# Substitutions in a minibinder against Chloroflexota thioredoxin

The target was thioredoxin from Chloroflexota.

Target sequence: MAELDNIIDVSEETFDAEVIERSFEVPVVVDFWAPWCGPCRMLGPILERLAADPNLDFVLAKVNVDNNPRISMQFQVQGIPAVKAFLNGEIVSEFVGALPESKVRQFIEKLIPSEVDDAFNEAKSLLATHHWGEAEAFLQEFIEEFPTYPGARLLLARALLAQGKGCEAIDHLENSTDGTALLQAQRLMPLANFLCRVTTDDDDGVDPDEFEPIEMQYRQAARLLQRSNFEAAMDGLIEVLRQNKRYRKGEPRNVMLAIFELLGDNDTLTQTYRNELASVLF

Starting binder sequence: MKLSELTEEELDKLFKELLEEEQKEWEENGDDEYKIISFQRRNPKTGKWEPYIYLYGKLYSADE

In silico complex, binder last:
């Protein structure tokens, strides 16, 4: 067998490394099986043939349920063969029972990213590395060609918000209406509205002497976000909340939470300023 | 049909024939829905693994 390194026998000791951690690099298809199981003996060779196909980039992880009862219990395996596909540490698809090769091939092909998916992932990488302008330009072209691609308008809105472009982001957030994208768009909307209001007032020539000092401080945070200066903007928002935590019915708090949604929970600024926010609210 | 009355060899032949029949169903209809599935499942009353066949909406077990 020329491709033995992507077909592995997995035990309770190796499962985390070979399945969970590995699934961040490549899809891992777990086969829960036993040698006495007739349908398992039918499915196993099918999975092995597909794992040997150079056009299907995945790892086949074989878990013998007789030898690994704790893994089988952890994943509630009640019938075998049971197949569970892992991506990014999570089960994304599964089936139980023997299926013919054509159906198993279809199951695996849905795990493999398309060229369009790869292009979208490049845009995600641009955001993750804070190349906001490049991400915006890329996503505007991407959406012109693939206007209904899931999550693309939300990702464009995030790139726009990271540059303080609130008015432009509102349309894309409003058109992010499906699945988890809807919830994320709703969480980002307070930031978009805040940024757009400040930009609109500035363009209309609103006299800054009409604003109380706290409103001037608040609006300065929006101008810092126009320069992608998140740290200084959040410092300013915290200072507004120190003066009045109920200012504008809590709008500055909602703006902070939207910035956390924009940056993500793993960003060091999010972690730092979540603690700062809690200290001024409680 | 009682699956418990079949020998292991008869069961394996049956599983193989059912797999081939499901393949034909997919080739003719292209349906994403699974119509014929063979598996082993733990009987909750005995704790033993027993054969099961799902066939067009009906589940057959060792006792049926």
């Amino acid at each position: 067998m020329a491709e033995l390194d992507n077909i592995i026998d997995v035990s309770e000791e190796t499962f985390d490394a070979e399945v969970i951690e590995r699934s961040f690099e490549v899809p891992v298809v777990v086969d829960f099986w036993a040698p006495w199981c007739g349908p398992c003996r039918m499915l196993g060779p099918i999975l092995e043939r597909l794992a040997a196909d150079p056009n299907l980039d995945f790892v086949l992880a074989k878990v013998n349920v007789d030898n690994n009862p704790r893994i089988s219990m952890q994943f509630q395996v009640q019938g075998i063969p049971a197949v569970k596909a892992f991506l990014n540490g999570e089960i994304v698809s599964e089936f139980v029972g023997a299926l013919p090769e054509s159906k198993v091939r279809q199951f695996i092909e849905k795990l493999i990213p398309s060229e369009v998916d790869d292009a979208f992932n490049e845009a995600k990488s641009l955001l993750a590395t804070h190349h906001w302008g490049e991400a915006e330009a890329f996503l505007q072209e991407f959406i012109e060609e693939f206007p209904t691609y899931p999550g693309a308008r939300l990702l464009l809105a995030r790139a726009l918000l990271a540059q303080g472009k609130g008015c432009e982001a509102i349309d894309h957030l409003e058109n992010s209406t499906d699945g988890t994208a809807l919830l994320q768009a709703q969480r980002l909307m307070p930031l978009a509205n805040f940024l757009c209001r400040v930009t609109t007032d500035d363009d209309d020539g609103v006299d800054p002497d009409e604003f109380e000092p706290i409103e001037m401080q608040y609006r300065q945070a929006a101008r810092l976000l126009q320069r992608s200066n998140f740290e200084a903007a959040m410092d300013g928002l915290i200072e507004v909340l120190r003066q009045n935590k109920r200012y504008r019915k809590g709008e500055p708090r909602n703006v902070m939470l939207a910035i956390f949604e924009l940056l993500g929970d793993n960003d060091t600024l999010t972690q730092t300023y979540r603690n700062e926010l809690a200290s001024v609210l409680f | 049909m009682k699956l418990s009355e079949l020998t292991e060899e008869e069961l394996d032949k049956l599983f193989k024939e059912l797999l081939e029949e499901e393949q034909k169903e997919w080739e003719e209809n292209g349906d994403d829905e699974y119509k014929i599935i063979s598996f082993q499942r733990r009987n909750p009353k005995t704790g033993k693994w027993e054969p099961y066949i799902y066939l067009y909406g009906k589940l057959y077990s060792a006792d049926e």

Every structure and every effect on binding described here came from a computational prediction, and none was measured.

## F15M+W26F+Q40S

The first design, F15M+W26F+Q40S, was predicted to be neutral. On the binder's first helix, M15 kept the contact with target P39 but traded G38 for M42, while F26 lay against target S102 and K103 as tryptophan had. On the first strand, S40 kept the backbone hydrogen bond with target I80 but no longer reached W36 and C37. New contacts from binder L19 and Q23 may have offset that loss. The starting sequence remained the current lead.

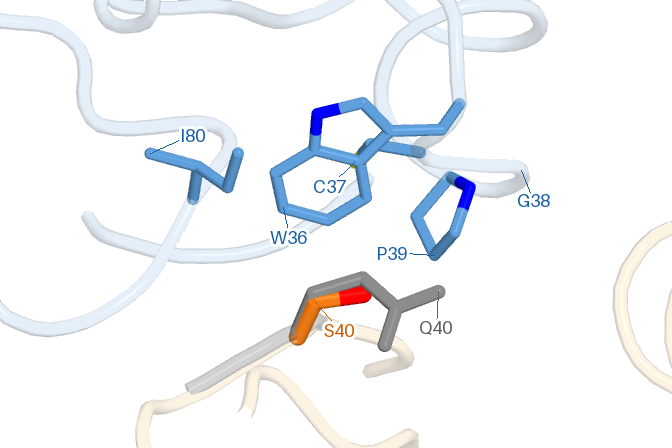
Q40S beside target W36, C37, P39 and I80, with the old side chain in gray, the new one in orange and target residues in blue. These views use one predicted model apiece and draw its polar contacts as dashes; the text goes by what most predictions agree on, which may be fewer bonds.

## D12E+F15L

With D12E+F15L, both on the first helix, predicted affinity was far lower. Binder D12 had formed a salt bridge with target R41 and touched M42, and binder F15 had covered target G38 and P39. Both changes looked conservative, but the variant could not be placed reliably on the target, so no new contacts could explain the result. Neither was kept.

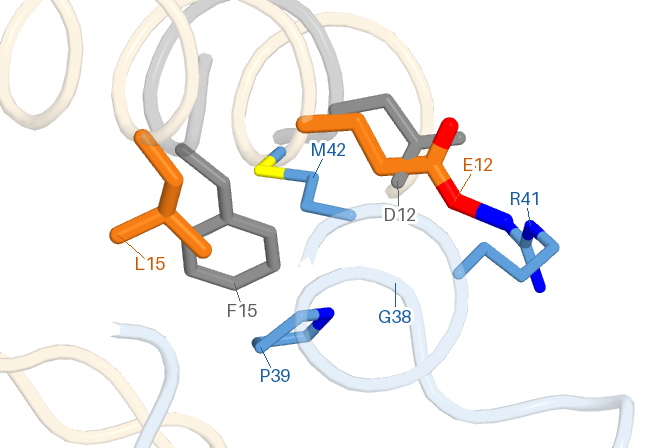
D12E+F15L near target G38, P39, R41 and M42.

## F15Y

On its own, F15Y was predicted to improve binding. Tyrosine still covered target G38 and P39 and also reached M42, while binder Q23 gained a hydrogen bond to the backbone of target S102. Glycine and proline offer a ring a shallow surface to rest on, and the longer tyrosine probably covered more of this patch. This design became the current lead.

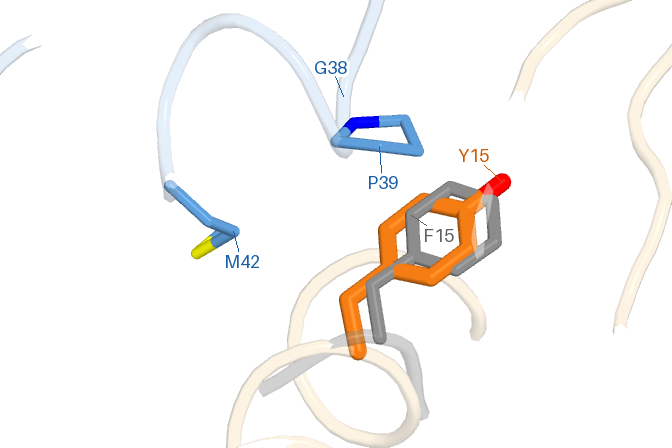
F15Y beside target G38, P39 and M42.

## Y34N+Q40F

The calculation favored Y34N+Q40F. In the loop after the binder's helix, Y34 had leaned on target L99 and K103; asparagine kept the L99 contact and hydrogen-bonded to K103. On the strand, F40 retained glutamine's contacts with target W36 and C37 and the backbone bond with I80, and added P39.

A phenyl ring plausibly suited that nonpolar patch, and an amide the lysine, though neither substitution was tested alone. Binder Q23, D31 and D32 each lost a hydrogen bond, yet the pair was carried forward.

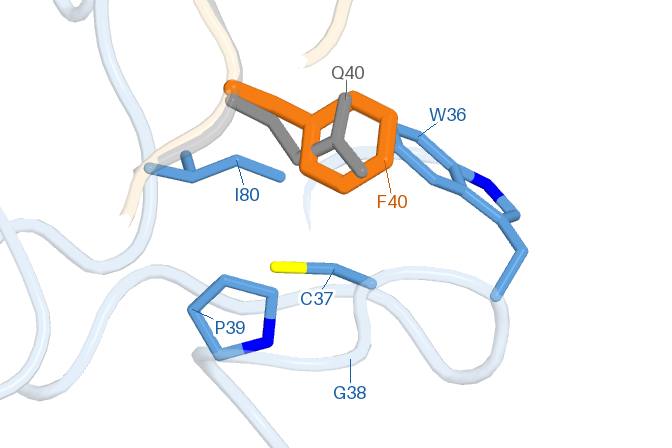
Q40F among target W36, C37, G38, P39 and I80.

## E22S+W26F+I37F

Next came E22S+W26F+I37F, which was predicted to be beneficial. On the helix, S22 stayed against target P100 but gave up glutamate's salt bridge with K103. Binder F26 kept target S102 and K103 and added Q106, while F37, on the strand, lay over target G97 as isoleucine had.

Elsewhere, binder D32 gained a salt bridge with target K110, and binder K16 and F39 picked up contacts with target M42 and V96, respectively. The benefit may have come from this wider settling of the interface, and could not be assigned to one position. All three substitutions entered the current lead.

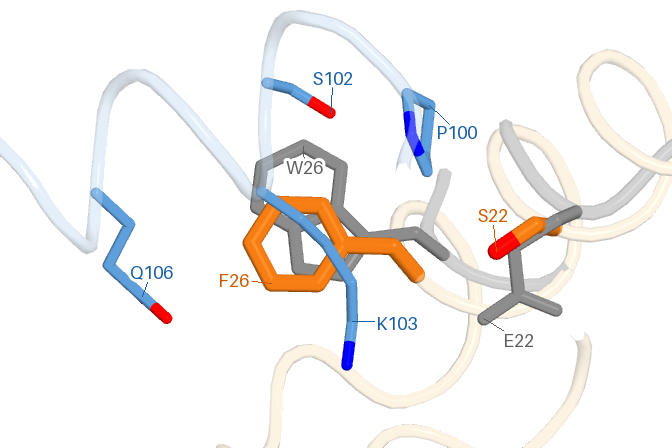
W26F+E22S near target P100, S102, K103 and Q106.

## G30F+D32S

The loop substitutions G30F+D32S were predicted to impair binding severely. Binder G30 had only grazed target Q106, while D32 had paired with target K110. No dependable bound arrangement emerged for the variant. Serine removed the charge, and phenylalanine may have blocked a loop shape that glycine allowed, but both explanations were conjecture. The current lead stood.

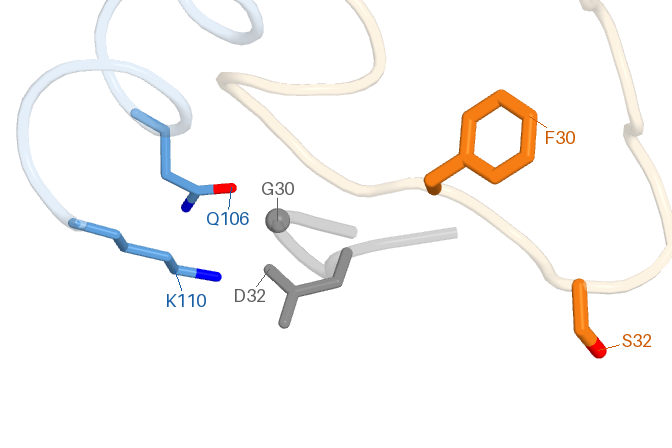
D32S+G30F, laid onto the earlier design's pose, near target Q106 and K110.

## F26L+E33W+N34Q

F26L+E33W+N34Q was strongly disfavored by the calculation. Binder L26 touched only target K103, losing S102 and Q106. In the loop, W33 rested on target P100 and K103 in place of E33's backbone hydrogen bond to K103. Binder Q34, one methylene longer than asparagine, held neither target L99 nor K103.

The salt bridge to target K110 and the contact with G97 also disappeared. The helix and loop seemed to have loosened together, and the design was dropped.

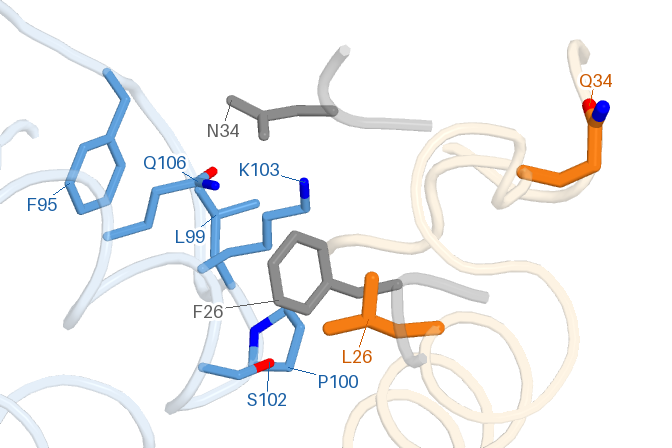
F26L+N34Q with target L99, S102, K103 and Q106.

## D12F+Q23E+S38P

Predicted affinity was essentially unchanged by D12F+Q23E+S38P. Binder F12 lost the salt bridge with target R41 but still touched M42, and E23 reproduced glutamine's contacts with target P100 and S102. On the strand, P38 stayed on target P39 and added packing against A98. Its backbone bond with A98 survived, presumably through its carbonyl, since proline has no amide hydrogen. Either the salt bridge mattered little or the added packing made up for it. The current lead was retained.

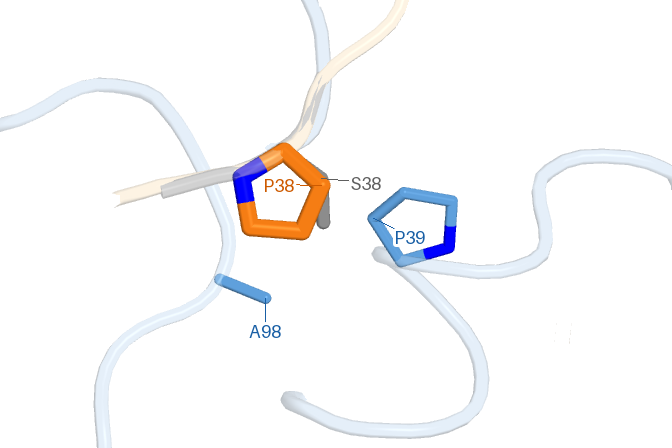
S38P beside target P39 and A98.

## K16M

The single helix substitution K16M was predicted to be neutral. Methionine lay against target M42 just as lysine had, suggesting that lysine's hydrocarbon stem already supplied what this contact needed. The backbone of binder D31 gained a hydrogen bond to target K103 without evident benefit, and the substitution was not adopted.

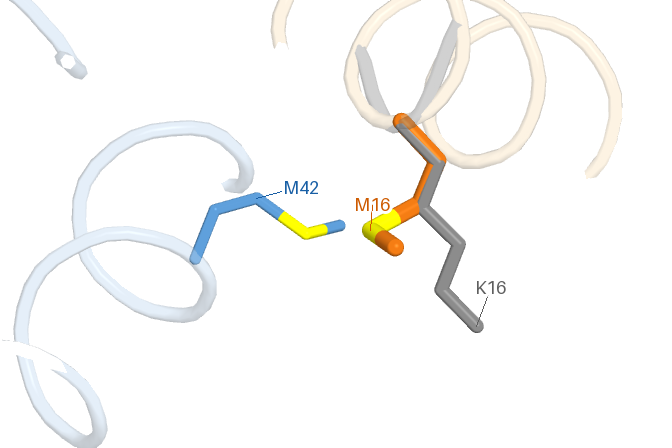
K16M next to target M42.

## Q23E+N34F+A62P

For Q23E+N34F+A62P, predicted affinity was lower. Binder F34 packed against target F95, L99 and K103 but could not form asparagine's hydrogen bond to K103. Binder E23 added a bond to the backbone of target S102, binder K16 left target M42, and loop position 62 had no lasting contact before or after.

Because Q23E had also appeared in a neutral design, the lost bond at position 34 was a reasonable suspect, though an indirect effect of the proline remained possible. The current lead did not change.

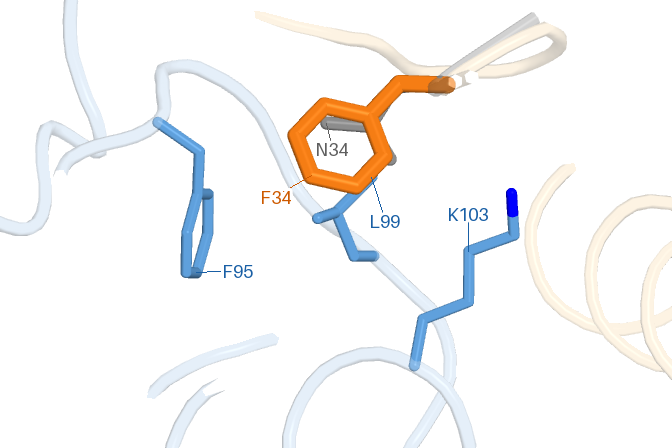
N34F beside target F95, L99 and K103.

## L19R

L19R, within the helix, was predicted to be highly deleterious. Leucine had nestled against target A98, L99 and P100, whereas arginine left all three and touched M42. The binder also lost its contacts from F26 to target Q106, D32 to target K110 and F37 to target G97. A long, charged side chain probably could not sit on this nonpolar patch, and the spread of the losses suggested that leucine had helped position the whole interface. Leucine stayed.

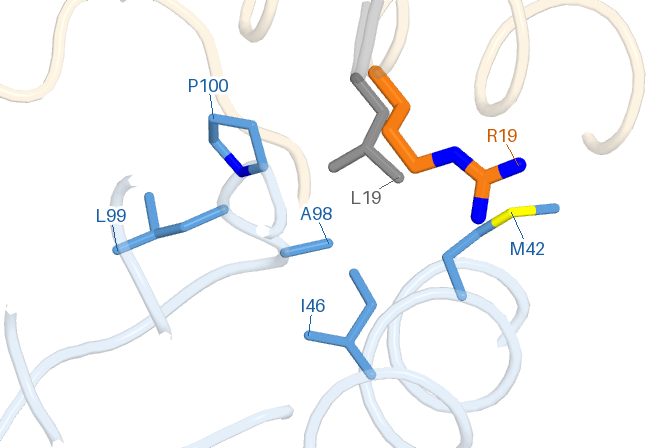
L19R among target M42, I46, A98, L99 and P100.

## F26I+D31E+R41K

The calculation disfavored the binder substitutions F26I+D31E+R41K. Like leucine before it, I26 reached only target K103. Binder positions 31 and 41 stayed marginal, the former brushing target K103 and the latter Q78 and G79. A backbone bond to target K103 shifted from binder E33 to D32, and the contacts with target K110 and G97 were lost. The result was consistent with a preference for a ring at position 26, without isolating it. None of the three was kept.

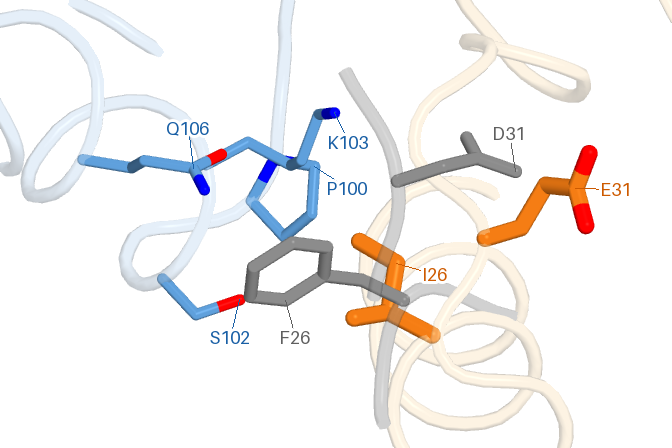
F26I+D31E near target P100, S102, K103 and Q106.

## D32S+E33P+F37E

D32S+E33P+F37E was predicted to impair binding greatly. Binder S32 lost the salt bridge with target K110, P33 lost the backbone bond to target K103, and neighboring N34 lost its hydrogen bond to the same lysine. On the strand, E37 touched target L99 instead of G97. New bonds from binder Q23 to the target backbone at E101 and S102 apparently could not compensate, and the design was set aside.

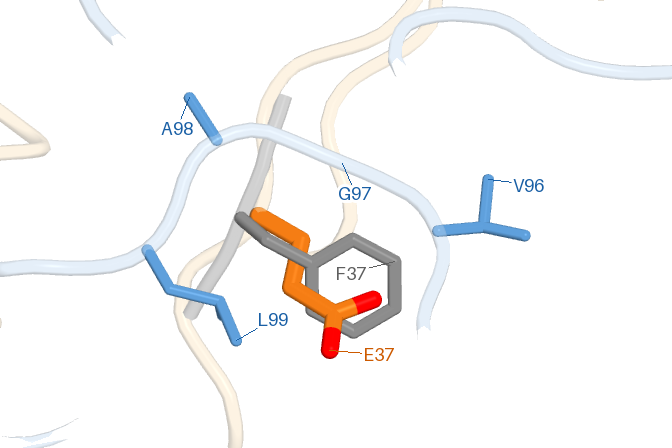
F37E along target V96, G97, A98 and L99.

## Y15R+I36M

Predicted affinity was much lower with Y15R+I36M. Binder Y15 had covered target G38, P39 and M42, whereas I36, on the strand, had only skimmed target A98 and L99. The variant's placement was too uncertain to show new contacts. Loss of the ring seemed the likelier cause, echoing the design containing F15L, but each had carried a second substitution. The current lead held.

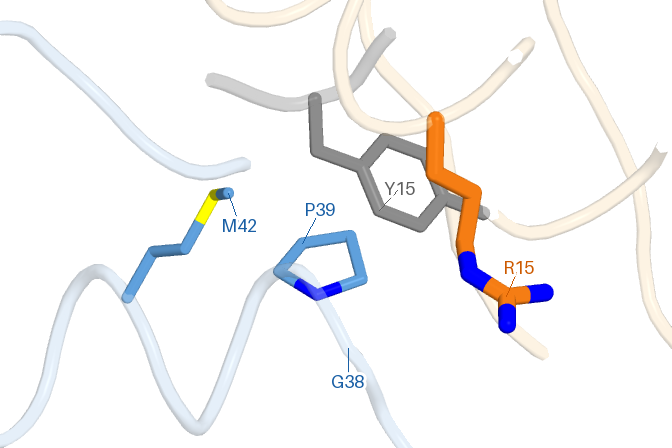
Y15R near target G38, P39 and M42.

## Q23E+D32R

The pair Q23E+D32R was predicted to be deleterious. Binder E23 kept glutamine's contacts and added bonds to the backbone of target E101 and S102. Binder R32, however, found no stable partner where aspartate had paired with target K110, and binder K16 and F37 slipped off target M42 and G97. Charge reversal near the lysine was the most plausible explanation. The pair was not carried forward.

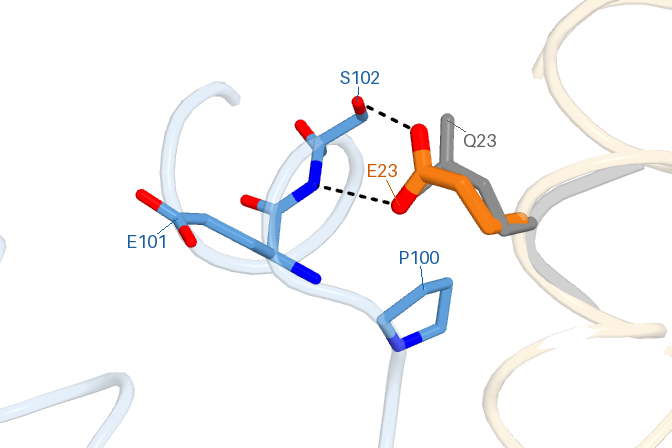
Q23E beside target P100, E101 and S102.

## F15Y+E22S+W26F+Y34N+I37F+Q40F

The best design overall carried these six substitutions, and its predicted affinity was far higher than that of the starting binder.

Final sequence: MKLSELTEEELDKLYKELLEESQKEFEENGDDENKIFSFFRRNPKTGKWEPYIYLYGKLYSADE

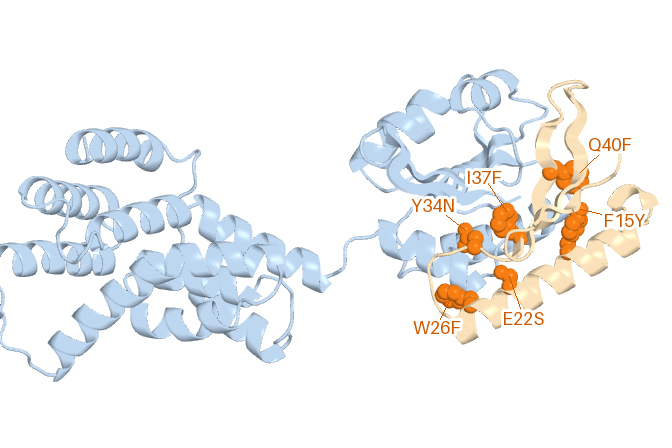
The final complex, with the target in pale blue, the binder in pale orange and side chains that differ from the start as orange spheres.

On the binder's helix, the predictions favored tyrosine at 15 over target G38, P39 and M42, leucine at 19 against target A98, L99 and P100, and an aromatic ring at 26 beside target S102, K103 and Q106. Along the strand, they favored a design with backbone bonds from positions 38, 40 and 42 to target A98, I80 and Q78, and phenylalanines at 37 and 40 against target G97 and the W36 patch. In the loop, the preferred pattern was polar: aspartate at 32 for target K110, with the backbone of 33 and an asparagine at 34 bonding to target K103.

Binder positions 12, 16, 23 and 38 tolerated change in at least one design. The calculation disfavored designs that put arginine at 15 or 19, replaced the ring at 26 with an aliphatic side chain, or removed the loop's polar contacts. Among these preferences, only tyrosine over phenylalanine at 15 and leucine over arginine at 19 rested on single substitutions; the others were inferred from combinations.